Client: The target is a MerR family transcriptional regulator from Lachnospiraceae, possibly one domain of it, and the binder is a 67-residue minibinder.
Target sequence: MDELYTIGEVSEITGLSKDTLRFYDKIGLLTPGYINPDNHYRYYTFEQFWIIDIIICYRKFNIPLDSIKKILQSKENASVVDVLKEYQKVALSFRDYFQKVVDDISWYERQHQKIKQAGGYAGDSDDEIFR
Starting binder sequence: RDAEDEELEEPEELFERAVEEAHRRLGRSPRERTGKADVEAYLYLRRRFLDENPLAYAAFLRRMIRR

Folding the sequences together gives this model.
């Protein structure tokens, strides 16, 4: 074990708060590589920065910490793919929702433009507005 | 597409080049590695890949730490 980093140094480098790092230790997601037995101060290895980034990457997809913990403890890529496929379905659901929001706003904008160009509801313009 | 991305993505080579570049920016000899150069390379890769392709980056990192 070459170089050790204090929890403060890890926090500064990675952008995770010290409270987050302590919480990750508490739930067994990321346990410091060394804990001083006299003062209980937490020290991390450089390799653990990679683990932190793995956690951050999966958190970007709102994958629960318990699922990330299972991914990190698993040696089988198949279980990682299964977890990711589950959250792919969730992401597709959000994409469909936001696509509808985009489409609805576009429709509203088109109605507004039709009203503006027609000066209101006149003749043939009514048919265009309500399409 | 798939083939072009696979040939251009050599994460191990990218990490080693990032360490080398960090040593250059820190004014250190290319033969000498330090914790600062390793951290600089870590931040460079993170900055480049974490937001752009998080799942590919995570897969690369999983391979690295399994060794």
């Amino acid at each position: 074990m070459d170089e050790l980093y204090t929890i403060g140094e890890v926090s500064e480098i990675t952008g995770l708060s010290k409270d987050t790092l302590r919480f990750y230790d508490k739930i067994g997601l990321l346990t410091p590589g060394y804990i001083n037995p006299d003062n209980h101060y937490r020290y991390y290895t450089f390799e653990q920065f990679w683990i932190i980034d793995i956690i951050i990457c999966y958190r970007k997809f709102n994958i629960p910490l318990d699922s990330i913990k299972k991914i990190l403890q698993s040696k089988e890529n198949a279980s990682v793919v299964d977890v990711l496929k589950e959250y792919q379905k969730v992401a597709l659901s959000f994409r469909d929702y936001f696509q509808k929001v985009v489409d609805d706003i576009s429709w509203y904008e088109r109605q507004h433009q039709k009203i503006k160009q027609a000066g209101g509801y006149a003749g043939d313009s009514d048919d265009e507005i309500f399409r | 597409r798939d083939a072009e991305d696979e040939e251009l993505e050599e994460p191990e080579e990218l990490f080693e080049r990032a360490v080398e570049e960090a040593h250059r920016r820190l004014g250190r000899s290319p033969r000498e590695r330090t914790g600062k150069a390793d951290v600089e390379a870590y931040l460079y890769l993170r900055r480049r890949f974490l937001d752009e392709n998080p799942l590919a980056y995570a897969a690369f990192l999983r391979r690295m730490i399994r060794r």
Where on the target does the binder sit?

Consultant: On a mostly greasy helical surface. Target Ile13, Phe46, Phe49, Trp50, Ile54, Cys57, Tyr58 and Phe61 supply most of it, with Asp53 and Lys60 adding charge and a loop around Ala78 at the edge. The binder covers it with helix 2, helix 3 and the loop between them, plus Phe15 from helix 1. What follows is a structure prediction model's view, in its poses and its rankings alike; nothing here is a laboratory measurement.

Client: The first candidate carries P54L and R62T, both in helix 3. Pro54 touches target Cys57, Lys60 and Phe61. Arg62 packs against Ile54 and hydrogen-bonds to Asn77 and to the backbone of Ile71 and Ser74. How does it fare?

Consultant: It scores far below the start, which remains the running best. Leu54 keeps all three of Pro54's contacts, while Thr62 is left with one hydrogen bond, to target Tyr58. Nearby, the binder's Leu50 loses its contacts with Ile56, Cys57 and Lys60. The shorter Thr62 probably gives up some grip, but the two replacements can't be separated.

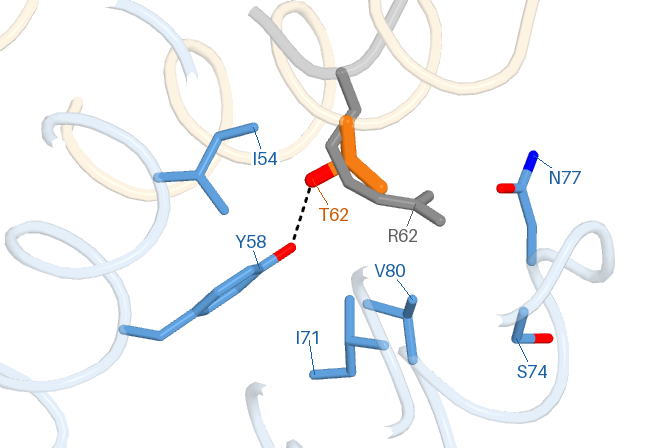
With the old side chain in gray, the new one in orange and the target in blue, R62T is shown near target Ile54, Tyr58, Ile71, Ser74, Asn77 and Val80. In every panel, a dashed line is a polar contact in that particular model; a bond that most other predictions lack is treated as absent in the text.

Client: Next, on the starting design again, E4L and Y42F. Glu4, in helix 1, touches nothing on the target. Tyr42, in the middle of helix 2, packs on Ile13, Thr14, Phe46, Phe49, Trp50 and Asp53, and hydrogen-bonds to Asp53.

Consultant: The candidate comes out level with the running best, so the start is kept. Phe42 retains every packing contact and loses only the hydrogen bond to Asp53. The likely reading is that the aromatic ring matters more here than the hydroxyl. Leu4 still touches nothing.

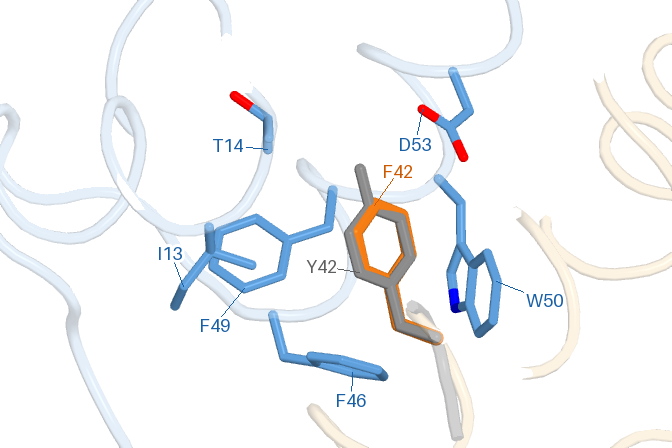
Y42F is shown against target Ile13, Thr14, Phe46, Phe49, Trp50 and Asp53.

Client: Then four replacements at once: L50K in the loop, and Y57L, A58L and R62A in helix 3. Leu50 packs on target Ile56, Cys57 and Lys60, Ala58 on Cys57 and Tyr58, and Tyr57 makes only slight contact with Trp50, Asp53 and Cys57. Arg62 has the contacts already described.

Consultant: This set is predicted to weaken binding by a large margin, and it is dropped. The model settles on no reliable placement for the binder, so no new contacts can be read. One plausible contributor is Lys50, which puts a charge where a greasy side chain had been, but four changes together leave the blame unassigned.

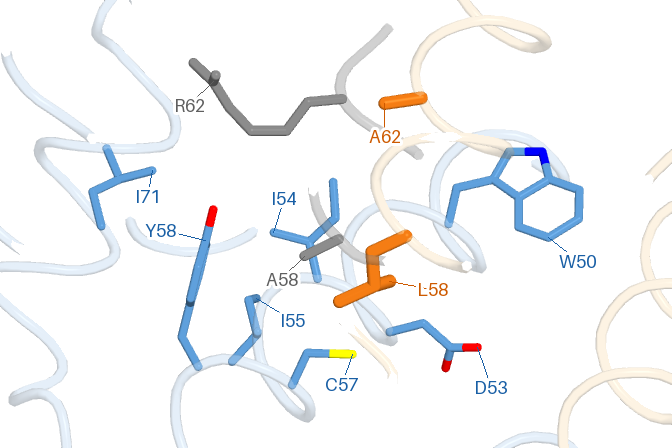
R62A and A58L are laid onto the earlier design's pose, near target Trp50, Asp53, Ile54, Ile55, Cys57, Tyr58 and Ile71.

Client: What about Y42H with P54Y? Both old residues are in place at the interface, with the contacts they had in the start.

Consultant: Far below the running best, so the start stands. Again the predicted pose is too uncertain to read. His42 is smaller and more polar than Tyr, which probably suits this greasy pocket poorly, though Tyr54 may share the blame.

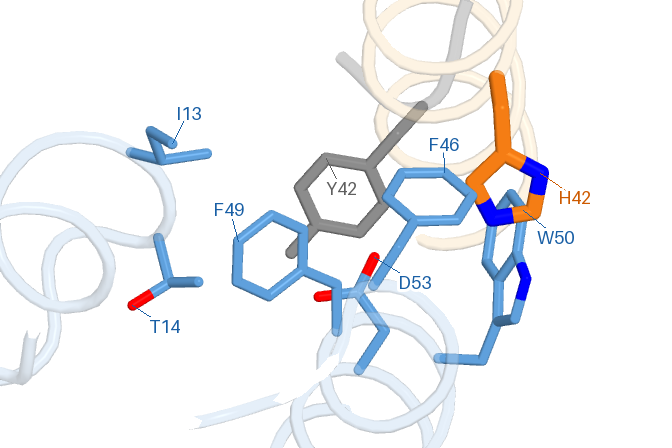
Y42H is laid onto the earlier design's pose, near target Ile13, Thr14, Phe46, Phe49, Trp50 and Asp53.

Client: And V39L with Y42V? Val39, also in helix 2, packs on target Tyr5 and Ile13.

Consultant: It too scores far below, and isn't carried forward. Leu39 moves to target Phe46 and Trp50, while Val42 has no steady contact at all. The binder's Tyr57 gains a hydrogen bond to Asp53, but that doesn't rescue the score. Val is probably too small to replace the ring at 42.

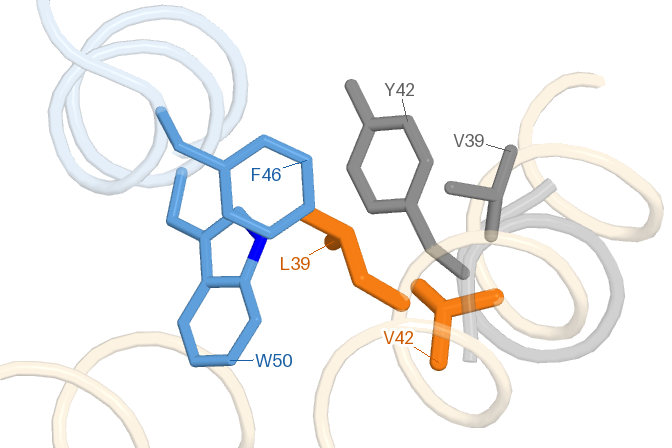
Y42V and V39L are shown with the old binder laid onto the new pose, near target Phe46 and Trp50.

Client: The next candidate combines Y42F with three helix 3 replacements: L55V, A58L and I65A. Leu55 packs on target Tyr58 and Phe61, and Ile65 on Glu47, Trp50 and Ile51. Ala58 touches Cys57 and Tyr58.

Consultant: This one scores above the start and becomes the running best. Leu58 keeps Ala58's contacts and adds Ile54 and Val80. Phe42 still covers Ile13, Phe46, Phe49, Trp50 and Asp53. Val55 now meets Phe61 and Leu84, while Ala65 makes only slight contact. The larger greasy Leu58 likely helps, but the set doesn't isolate it.

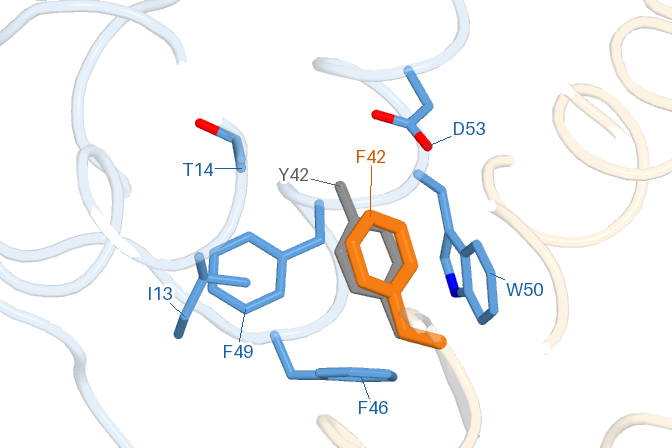
Y42F is shown near target Ile13, Thr14, Phe46, Phe49, Trp50 and Asp53.

Client: From that new design, F60Y and R62W, both in helix 3. Phe60 packs on target Trp50. Arg62 now packs on Ile54 and Val80 and hydrogen-bonds to the backbone of Ala78.

Consultant: The pair scores below the running best and is set aside. Trp62 packs on Ile54, Ile71, Val80 and Val83 but loses the hydrogen bond, and Tyr60 has only a weak hold on Trp50. More packing at 62 doesn't bring a better score. The added polarity at 60 may count against the pair, though neither change is tested alone.

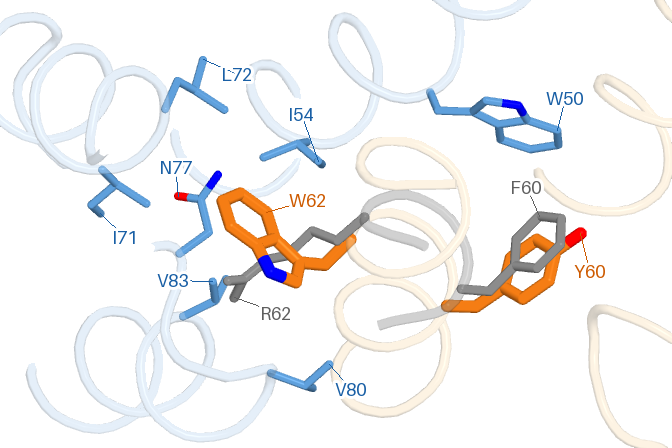
R62W and F60Y are shown near target Trp50, Ile54, Ile71, Leu72, Asn77, Val80 and Val83.

Client: Now L50Q, Y57K, L58I and L61R. In the running best, Leu50 touches target Ile56 and Lys60. Tyr57 packs on Asp53 and Cys57 and hydrogen-bonds to Asp53. Leu58 covers Ile54, Cys57, Tyr58 and Val80, and Leu61 covers Trp50, Asp53 and Ile54.

Consultant: Predicted binding weakens greatly, and the running best is unchanged. The model gives no dependable pose to compare. Arg61 would bring charge to a spot where Leu61 met Trp50 and Ile54, a likely cost, but any of the four could contribute.

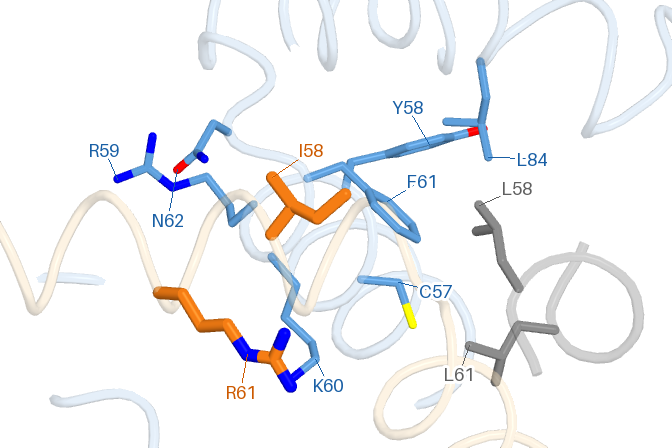
L58I and L61R are laid onto the earlier design's pose, near target Cys57, Tyr58, Arg59, Lys60, Phe61, Asn62 and Leu84.

Client: How about F42M with R66H? Phe42 has the five contacts you listed, and Arg66, near the end of helix 3, only grazes target Asn77.

Consultant: The candidate scores below the running best, so Phe42 and Arg66 stay. Met42 holds on to Phe49 and Trp50 but loses Ile13, Phe46 and Asp53, and His66 has no steady contact. Met is greasy but has no aromatic ring, which probably explains part of the drop.

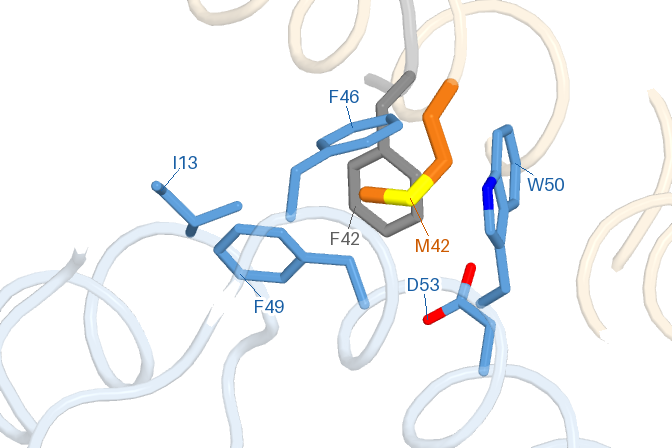
F42M is shown near target Ile13, Phe46, Phe49, Trp50 and Asp53.

Client: L58F and L61I keep both positions greasy. The old Leu residues have the contacts already given. What happens?

Consultant: A large drop, and the pair is rejected. Yet Phe58 keeps all of Leu58's contacts and adds target Leu84, and Ile61 keeps all of Leu61's. The contacts don't explain this result.

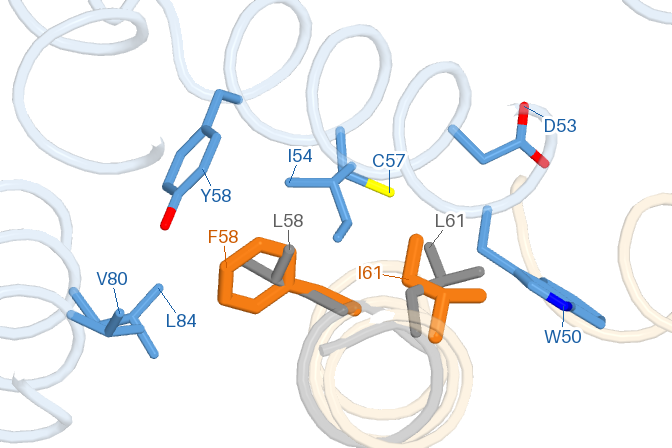
L58F and L61I are shown near target Trp50, Asp53, Ile54, Cys57, Tyr58, Val80 and Leu84.

Client: Then F15Y in helix 1, with P54K, L61N and M64F in helix 3. Phe15 packs on target Phe46 and Trp50, Pro54 now on Phe61 alone, and Met64 on Trp50. Leu61 is as before.

Consultant: It lands far below the running best and goes no further. The placement is too unsure to show what the new residues touch. Asn61 swaps a greasy side chain for a polar one beside Trp50 and Ile54, which likely hurts, but the other three changes are tangled up with it.

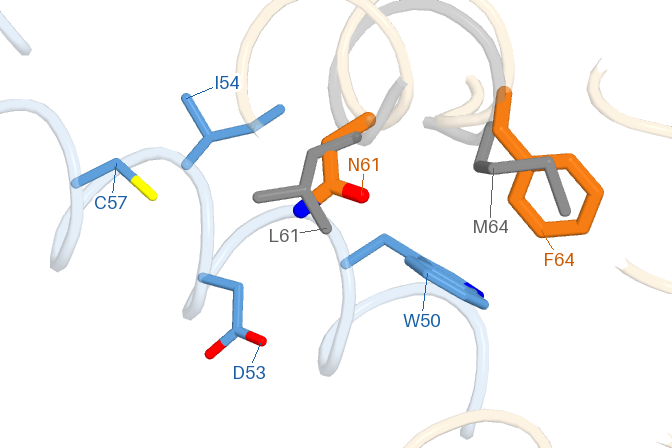
L61N and M64F are shown near target Trp50, Asp53, Ile54 and Cys57.

Client: F42W, R46E, L50Y and M64W come next. Arg46, in helix 2, forms a salt bridge with target Asp53, packs on Thr14 and hydrogen-bonds to its backbone. The other three old residues keep the contacts already described.

Consultant: Another steep fall, with the running best retained. No trustworthy pose emerges. Glu46 would set a negative charge where Arg46 had paired with negatively charged Asp53, so repulsion is a reasonable suspect. Trp42, Tyr50 and Trp64 are all bulkier than what they replace and could matter too.

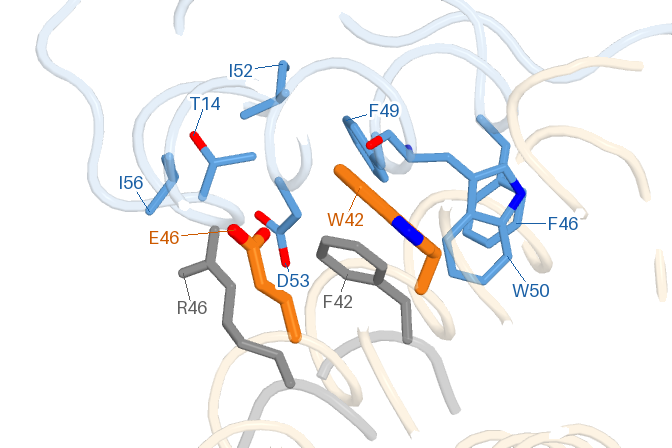
R46E and F42W are laid onto the earlier design's pose, near target Thr14, Phe46, Phe49, Trp50, Ile52, Asp53 and Ile56.

Client: Position 46 changes again in the next candidate: R46H, with A65F. Ala65 makes slight contact with target Trp50, Ile51 and Ile54.

Consultant: It scores far below, and neither replacement is kept. The model can't place this binder with any certainty. His usually carries less positive charge than Arg, so the pairing with Asp53 probably suffers. Phe65 is also much larger than Ala, and the two effects can't be told apart.

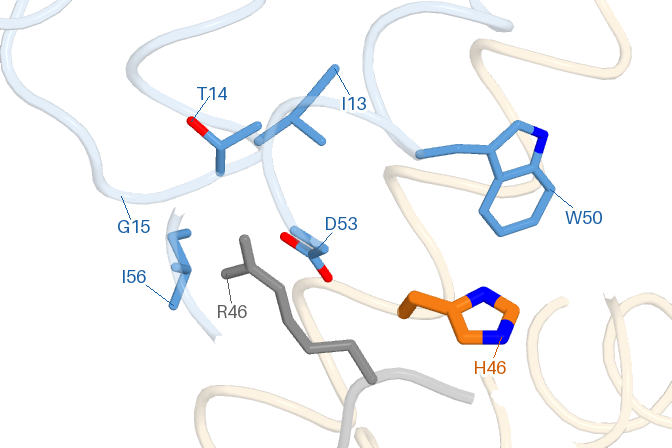
R46H is laid onto the earlier design's pose, near target Ile13, Thr14, Gly15, Trp50, Asp53 and Ile56.

Client: L14E and E16R in helix 1, K36E in helix 2 and R62T in helix 3: the first three old residues touch nothing on the target, and Arg62 has its contacts with Ile54, Val80 and the Ala78 backbone.

Consultant: There is no real difference in score, so the running best isn't replaced. Residues 14, 16 and 36 still touch nothing. Thr62 keeps only Val80, while the binder's Arg66 picks up a hydrogen bond to the Ala78 backbone, which may make up for the loss.

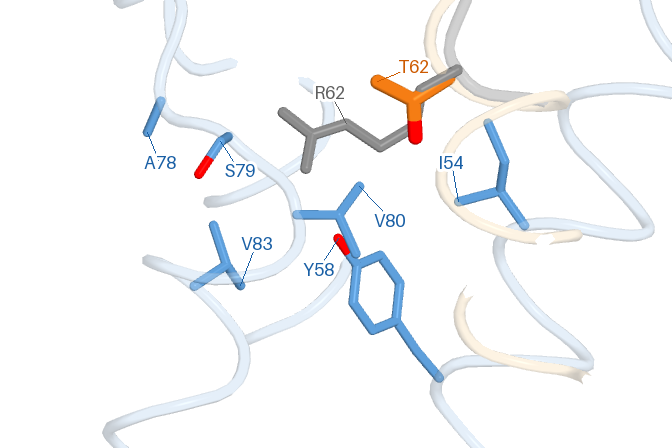
R62T is shown near target Ile54, Tyr58, Ala78, Ser79, Val80 and Val83.

Client: And P11L with D38L? Pro11, in helix 1, has no target contact. Asp38, in helix 2, packs on target Phe46.

Consultant: The pair is predicted to strengthen binding, and it becomes the running best. Leu38 still packs on Phe46, and Leu11 touches nothing. A greasy side chain probably suits Phe46 better than a charged one, though the pair doesn't prove that D38L is responsible.

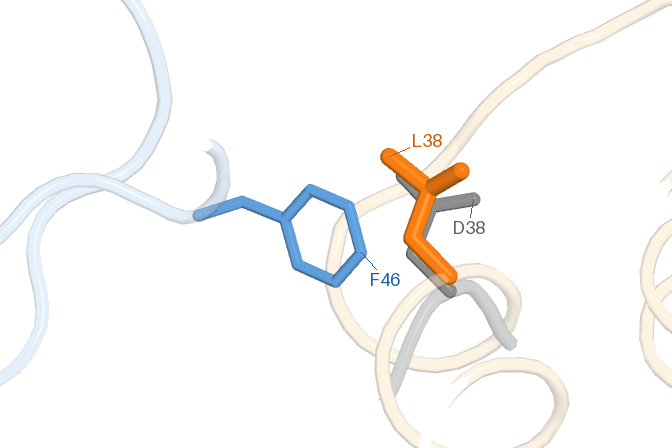
D38L is shown beside target Phe46.

Client: Building on that, L38I, L43M, L50E and V55M. Leu38 packs on target Phe46, Leu43 on Ile13, Leu50 on Ile56 and Lys60, and Val55 on Phe61.

Consultant: The score falls far below the running best, which holds. The pose is again unreadable. Glu50 replaces a greasy contact with a charged one, a likely problem even beside Lys60, but the other three changes cloud the picture.

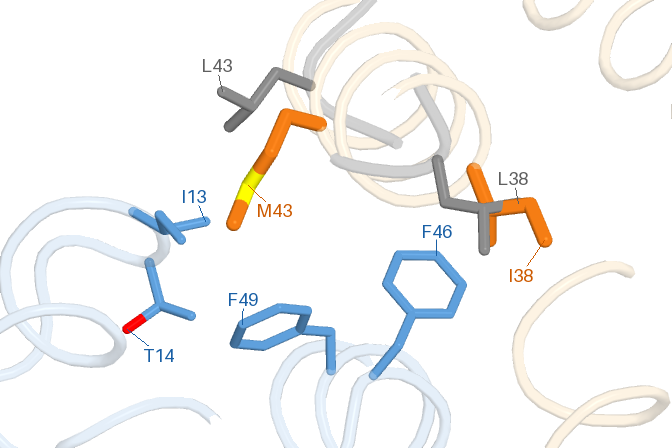
L43M and L38I are laid onto the earlier design's pose, near target Ile13, Thr14, Phe46 and Phe49.

Client: Finally, E6R, L61A, R62Q and R67Q. Glu6 and Arg67 touch nothing, while Leu61 and Arg62 have the contacts given before.

Consultant: It scores about level, so the running best keeps its place. Ala61 holds only Ile54. Gln62 packs on Ile54 and hydrogen-bonds to target Tyr58, losing Val80 and the Ala78 backbone. Elsewhere the binder's Leu50 gains Cys57 and Tyr57 gains Trp50, which may offset the losses.

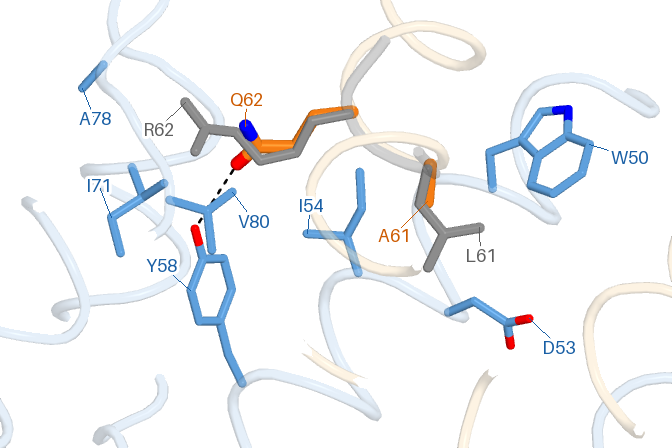
R62Q and L61A are shown near target Trp50, Asp53, Ile54, Tyr58, Ile71, Ala78 and Val80.

Client: Which design is best overall?

Consultant: The one that brought in P11L and D38L, on top of Y42F, L55V, A58L and I65A. It scores far above the start, and the model is confident of its predicted interface.
Final binder sequence: RDAEDEELEELEELFERAVEEAHRRLGRSPRERTGKALVEAFLYLRRRFLDENPVAYLAFLRRMARR

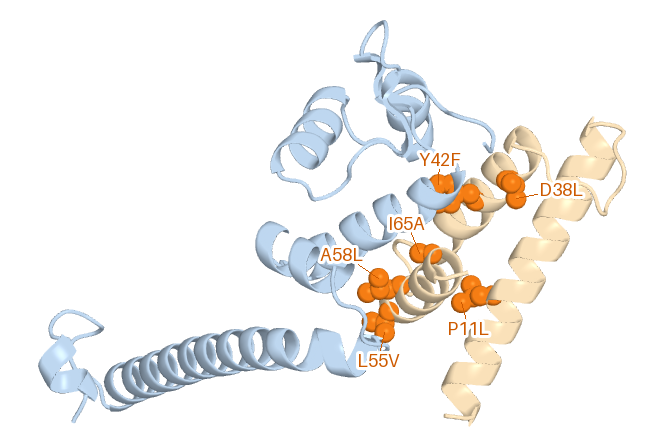
The whole final complex is shown with the target in pale blue, the binder in pale orange and the side chains that differ from the start as orange spheres.

Client: So what does this target want from a binder?

Consultant: The predictions favor a greasy helical face with one well-placed positive charge. Position 42 is the clearest case: Phe does well against target Ile13, Phe46, Phe49 and Trp50, and Tyr scores about the same, while every candidate with His, Val, Met or Trp there falls back. Arg46 is worth keeping for its salt bridge with Asp53, since both candidates that lose it drop sharply.

Leu appears in the best design at 38, facing Phe46, and at 58, facing Ile54, Cys57, Tyr58 and Val80. Both arrived in improving sets, so their individual shares are unproven. At 50, a greasy Leu looks safest: Lys, Gln, Tyr and Glu all appear only in candidates that score far lower, always with other changes. Pro54 deserves the same caution.

Position 61 is less clear. Ala is tolerated in one set, while Arg, Asn and even Ile occur in poor ones. Position 62 is forgiving: Thr and Gln can each sit in a candidate that holds level, and a large Trp brings no gain. Small Ala at 65 is compatible with the best design, whereas Phe there comes with a large drop.

What to avoid, then, is polar or charged side chains in the greasy core, loss of the positive charge facing Asp53, and the assumption that more contacts mean a better score. L58F with L61I keeps every contact at those positions and still falls far behind.